# A minibinder against a Brevibacillus tube protein

A phenylalanine on a short helix stood at the center of this site, with small hydrophobic side chains beside it and acidic residues nearby. It belonged to the target, a Brevibacillus protein containing the N-terminal domain of a contractile injection system tube protein. The binder was a helical minibinder of 68 residues. All structures and binding effects described here came from computation, not measurement.

Target sequence: MMGQEKKAKILVDRNGQGDFKESISVLFNPSEYKVDASNNYSWQKILGQSVPVGMFTSGDIETLSVDLFFDTYEAGVDVRAFTNQVLGLMAVEKKISTPPLCKFVWDSFQFTGVVEKVSQRFTMFLDQGTPVRATLGVTFKGTSVKKSADDIGTAREKVAQQMVNQGDQLHLMAYRSYNDSSKWRNIANANQIDNPRLLKPATTLHVPLVR

Starting binder sequence: PRFTREEARRLLAEMRERAARGEPPTPEMRAVVRALGADFVRYVRAKRDPELNRLFVEMIRLIEERAQ

In the starting model, binder helix 4 laid F56, V57 and I60 against that phenylalanine, target F82, and ran on toward target D71 and E74. Binder helix 2 followed the target from E74 to A81, while helix 3 approached target R14.

## The rim of the site

The first variant was F40M/R48F. Binder F40 had rested on target A81, and binder R48 had stood near the similarly charged target R14. With these replacements, binding was expected to stay level with the running best, so the starting design was retained. M40 only grazed A81, F48 found no lasting partner, and binder A46 met target Q85. Neither original side chain appeared essential at this stage.

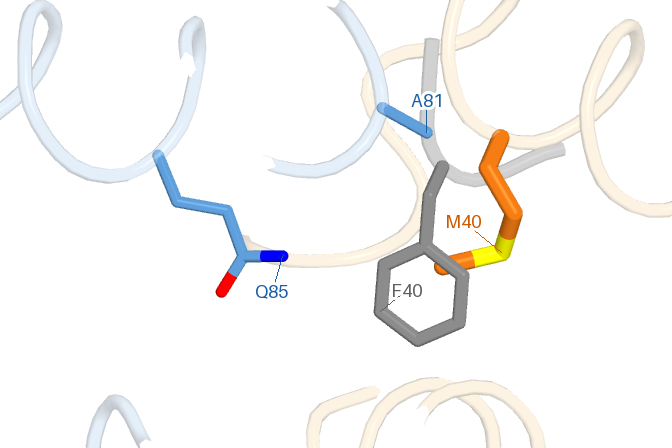
F40M near target A81 and Q85, with the old side chain gray, the new one orange and target residues blue. Here and below, any dashes link polar atoms that lie close in one sampled model; a bond that most other predictions lack is treated as absent in the text.

R61H/E64D altered helix 4. Binder R61 had touched target K7 and L27 and hydrogen-bonded to the V26 backbone. Binder E64, close to target D71, had hydrogen-bonded to the backbone of Y73, E74 and A75. Relative to the running best, the variant was predicted to bind far worse, and it was dropped. It could not be placed reliably on the target. The shorter side chains may have failed to reach their partners.

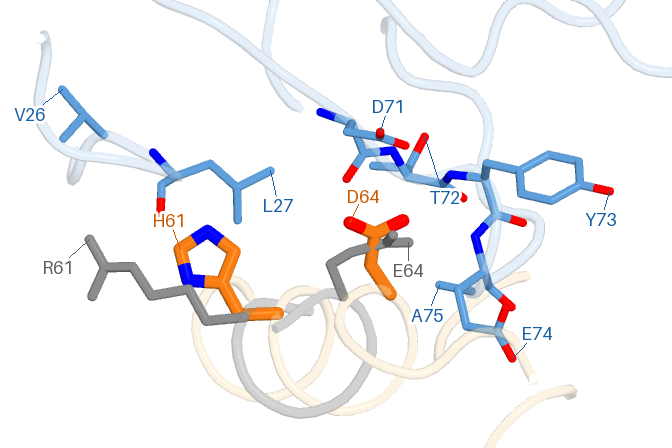
R61H/E64D laid onto the earlier pose, with target V26, L27 and D71 through A75.

In V33P/R34N/P50E, binder R34 had lain against target G76, while V33 and P50 had merely brushed target V77 and K21, respectively. The modelled variant seemed to bind much less strongly than the running best and was discarded. Its position was uncertain. Proline may have distorted helix 2, though the loss of R34 could also have mattered.

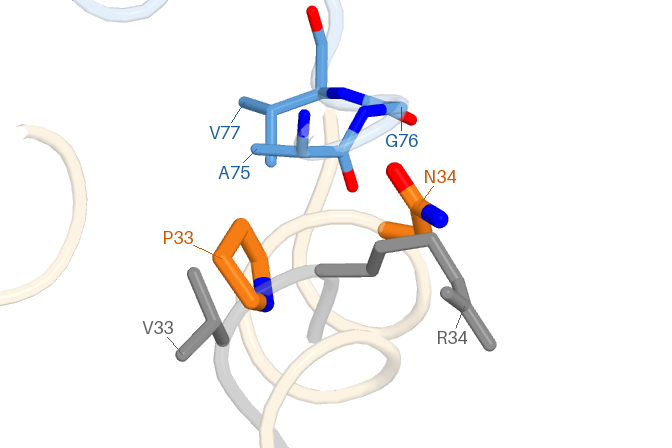
V33P/R34N laid onto the earlier pose, with target A75, G76 and V77.

R30A/K47Q/I63Q replaced binder R30, which had hydrogen-bonded to the target E74 backbone, K47, which had skimmed target E22, and I63, which had covered target E74 and A75. The model indicated severely impaired binding, and the starting design stood. No dependable arrangement emerged, perhaps because the hold around E74 was disturbed from both helix 2 and helix 4.

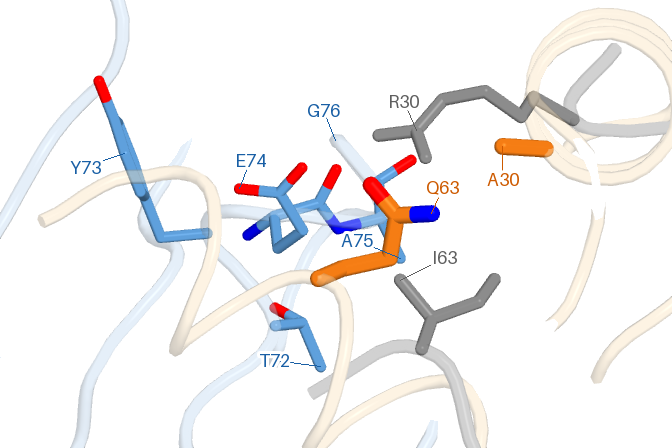
R30A/I63Q laid onto the earlier pose, with target T72 through G76.

R34Q/R48Y exchanged the binder arginines beside target G76 and R14. Binding was expected to fall far below the running best, and neither replacement was kept. The variant had no well-defined placement. Since an aromatic residue had been tolerated at position 48, suspicion fell more on the loss of R34.

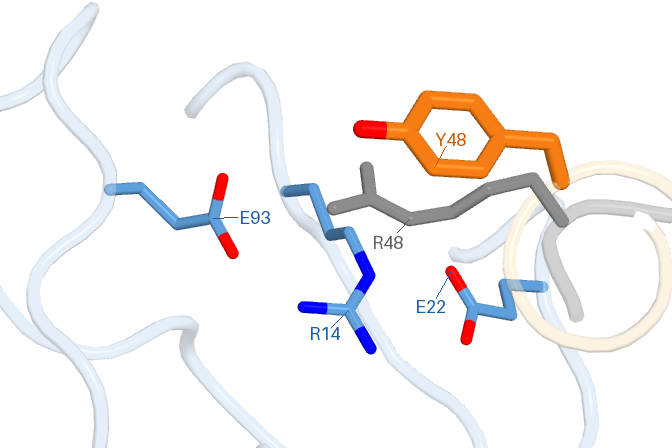
R48Y laid onto the earlier pose, with target R14, E22 and E93.

## The F82 patch and its neighbors

F56L/V57I/E64R ran along helix 4. Binder F56 had contacted target A81 and F82, V57 had contacted target S25 and F82, and E64 had gripped the target backbone near D71. Relative to the running best, this variant was predicted to bind better, and it took over that role.

L56 remained on F82, and I57 kept the partners of the valine. R64 gave up the backbone hydrogen bonds and leaned on target F28. Elsewhere, binder K47 reached target Q85, R48 formed a salt bridge with target E93, and I60 met target A75. Removing a negative charge from an acidic neighborhood plausibly helped, but could not be separated from the repacking around F82.

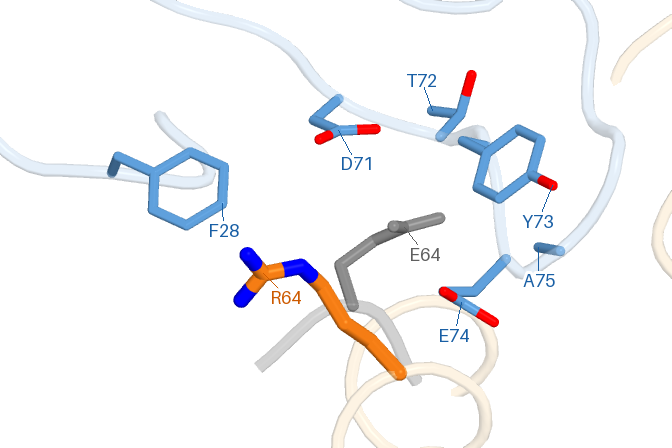
E64R with target F28 and D71 through A75.

R34K/F40Y/R48H changed the binder residues touching target G76, A81 and the R14 and E93 pair, respectively. In the model it seemed to bind less strongly than the running best, and it was set aside. K34 still touched G76, and Y40 and H48 both hydrogen-bonded to target Q85. However, the E93 salt bridge disappeared, as did the recently gained contacts of binder K47 and I60. The new bonds apparently did not repay those losses.

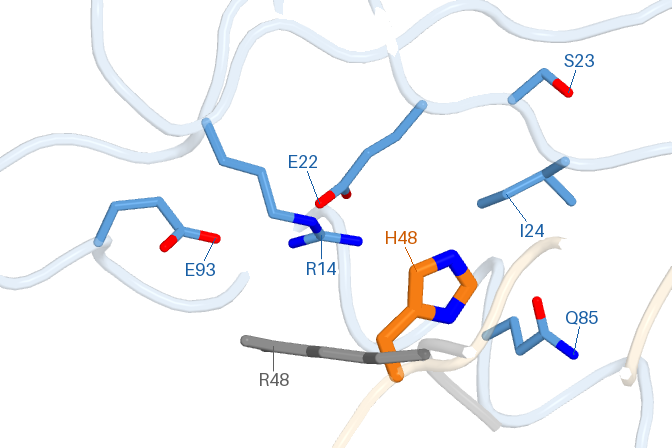
R48H with target R14, E22, Q85 and E93.

N53L/L56D/I60M involved binder N53, hydrogen-bonded to target Q85, along with L56 on target F82 and I60 among target L27, T72, A75, V77 and F82. The computed result was greatly impaired binding, and the variant was rejected. No reliable complex was obtained. Burying aspartate against an aromatic ring would be costly because a charged group must shed water, although the other replacements may have contributed.

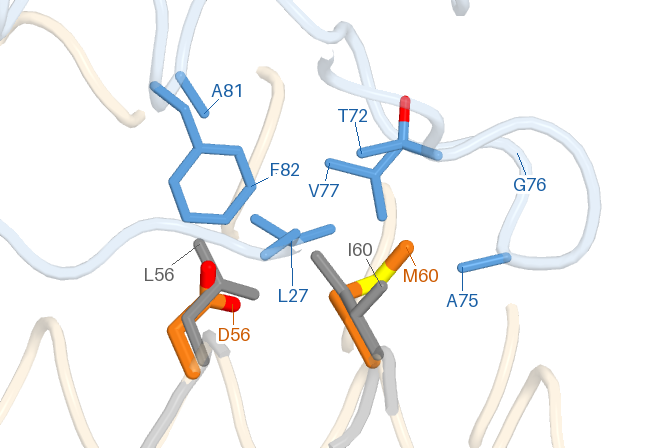
L56D/I60M laid onto the earlier pose, with target L27, A75, V77, A81 and F82.

## The polar flanks

R30V/F40I replaced the binder residues that had met the target E74 backbone and A81. Binding was expected to remain about level with the running best, which stayed in place. V30 touched target A75, I40 stayed on A81, and binder R34 hydrogen-bonded to the backbone of target A75 and G76. Binder K47 lost target Q85 and I60 lost A75, so gains and losses may have cancelled.

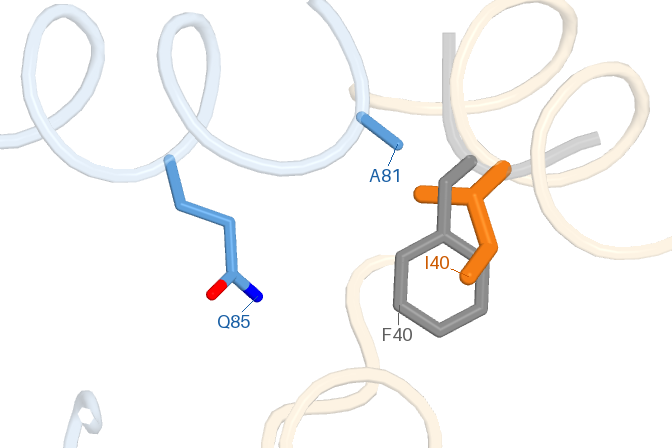
F40I with target A81 and Q85.

In K47Q/R54E, binder K47 had rested against target Q85, whereas R54 had lacked a persistent partner. Relative to the running best, the pair was predicted to bind better, and both replacements were carried forward. Q47 kept the Q85 contact and E54 hydrogen-bonded to target S25. Binder R48 also reached target E22, and R64 packed against target E74. The new hydrogen bond or the reduced positive charge may have helped, but neither replacement was tested alone.

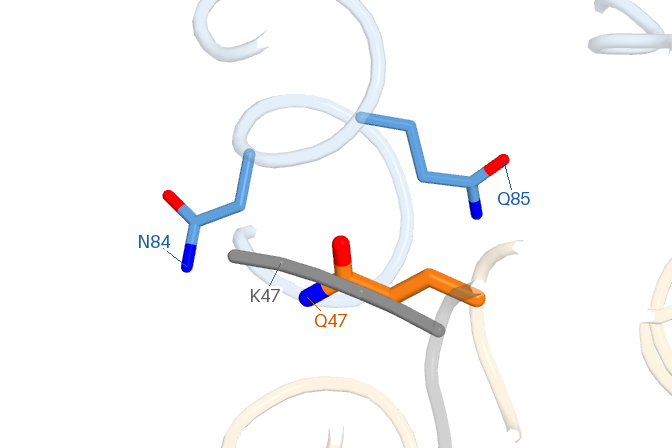
K47Q with target N84 and Q85.

E17A/V44P changed residues in binder helices 1 and 3 that had made no sustained contact with the target. The modelled variant seemed to bind about as strongly as the running best and was not adopted. Neither new residue engaged the target, consistent with positions outside the interface.

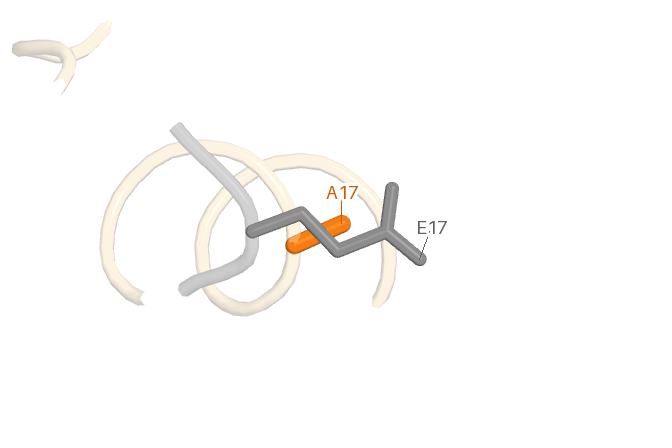
E17A, with no target residue close enough to be drawn.

R61F/I63L/R64M altered the end of helix 4. Binder R61 had bonded to the target V26 backbone, and I63 had covered target E74 and A75. R64, lying on target F28, had by now formed salt bridges with D71 and E74. The model returned sharply impaired binding, leaving the running best unchanged. The variant's placement was unresolved. An all-hydrophobic set of side chains probably suited this acidic edge poorly.

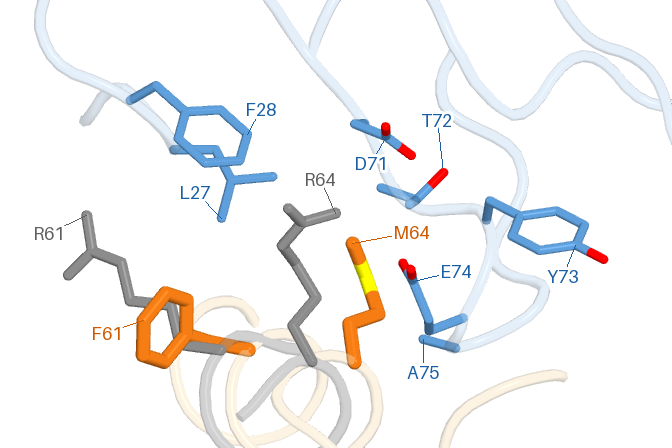
R61F/R64M laid onto the earlier pose, with target L27, F28, D71 and E74.

## The target helix and adjoining loops

F40K/V41A replaced binder F40, on target A81, and V41, on target D78, R80 and A81. Binding was expected to increase relative to the running best, and the variant succeeded it.

K40 still lay against A81 and hydrogen-bonded to its backbone and to target Q85. A41 kept the valine's partners while its backbone bonded to target N84. Binder Q47 gained contact with N84 and a backbone hydrogen bond to Q85, although I60 lost target T72 and R61 lost its bond to target V26. The smaller alanine may have allowed a closer approach, with lysine offering both a hydrocarbon stem and a polar tip.

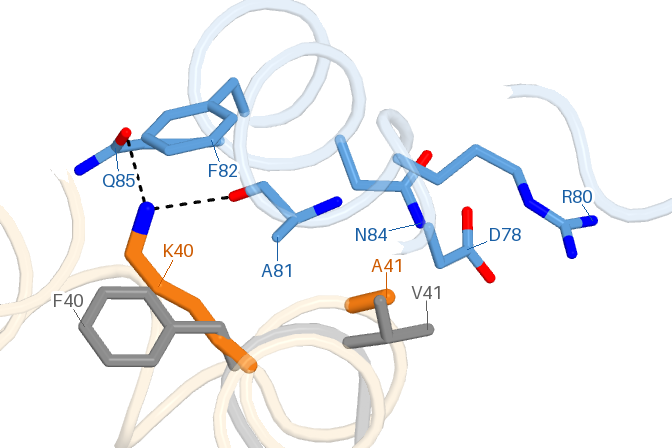
F40K/V41A with target D78, R80, A81, N84 and Q85.

In R45A/R61E, binder R45 had no regular partner, and R61 by then only brushed target L27. Relative to the running best, the variant was predicted to bind about the same, and it was not kept. E61 formed a salt bridge with target K7, and binder R64 bonded to the target D71 backbone. These added contacts did not explain the level result, though exposed salt bridges often contribute little.

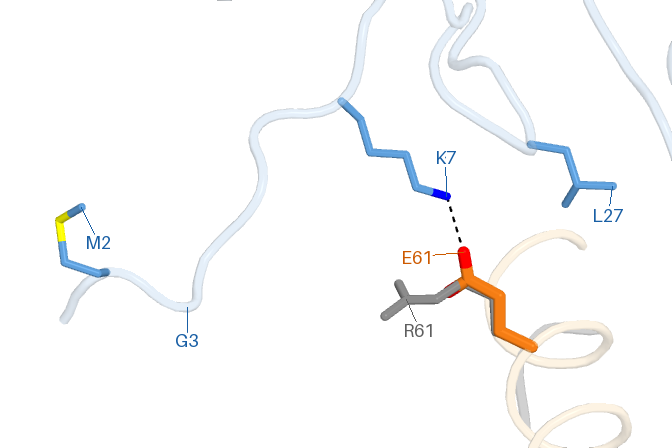
R61E with target M2, G3, K7 and L27.

R34F/A41L/I63V changed binder R34 on target G76, A41 against target D78, R80, A81 and N84, and I63 on target E74 and A75. By prediction it seemed to bind far less strongly than the running best, and it was discarded. No trustworthy geometry was found. Leucine may have crowded the target helix where valine and alanine had fitted, but the other replacements were also suspects.

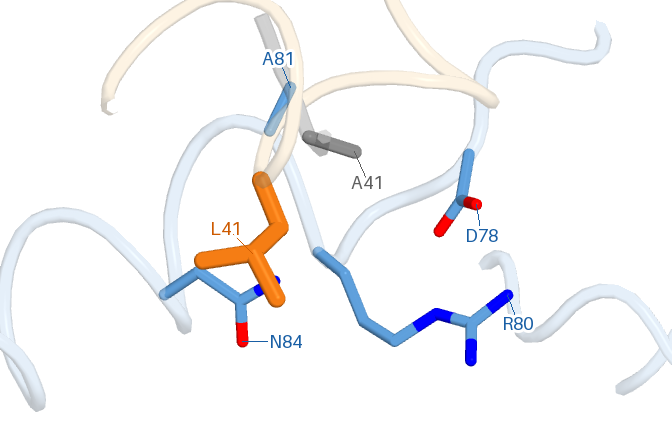
A41L laid onto the earlier pose, with target D78, R80, A81 and N84.

R48M/I60N replaced binder R48, which had touched target R14 and E22 and paired with E93, and I60, seated on target A75, V77 and F82. The model gave heavily impaired binding, and the running best was retained. The variant had no convincing docked position. A polar amide in the hydrophobic patch was a likely cause, possibly compounded by removal of the salt bridge.

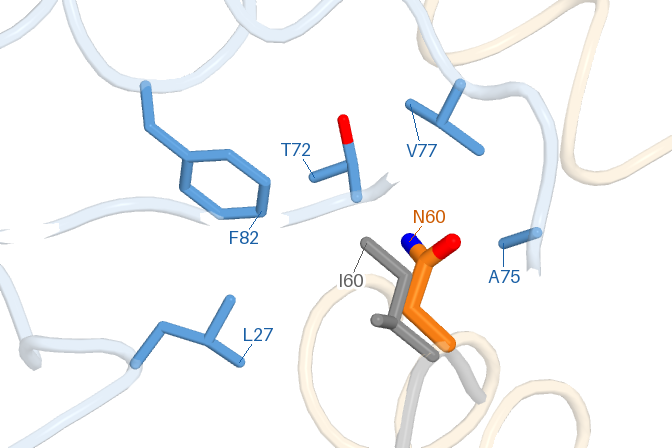
I60N laid onto the earlier pose, with target L27, T72, A75, V77 and F82.

## The interface as a whole

The best design overall carried F40K/V41A/K47Q/R54E/F56L/V57I/E64R. It was predicted to bind far better than the starting design, with a confidently modelled interface.

Final binder sequence: PRFTREEARRLLAEMRERAARGEPPTPEMRAVVRALGADKARYVRAQRDPELNELLIEMIRLIRERAQ

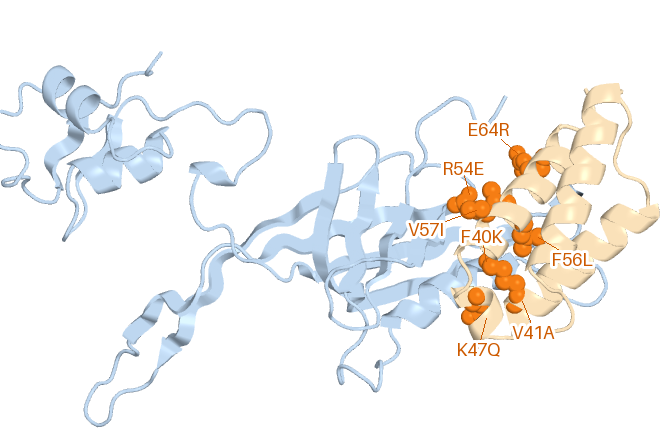
The final complex, with the target pale blue, the binder pale orange and side chains that differ from the start as orange spheres.

The predictions favored an aliphatic center, with binder L56, I57 and I60 around target F82 and I63 over target E74 and A75. At the edges they favored binder arginines: R64 beside the target's acidic D71 and E74, R48 near target E93, and R34 on target G76. Along the target helix, the preferred combination was a small residue at binder position 41 with hydrogen-bonding residues at 40 and 47, while binder E54 supplied an acceptor for target S25.

Binder positions 17, 30, 44, 45 and 61 each tolerated at least one replacement. The predictions argued against polar or charged groups at 56 and 60, extra bulk at 41, a short acidic or a hydrophobic side chain at 64, and replacement of R34 or I63. Every variant combined replacements, so each of these preferences remained an inference.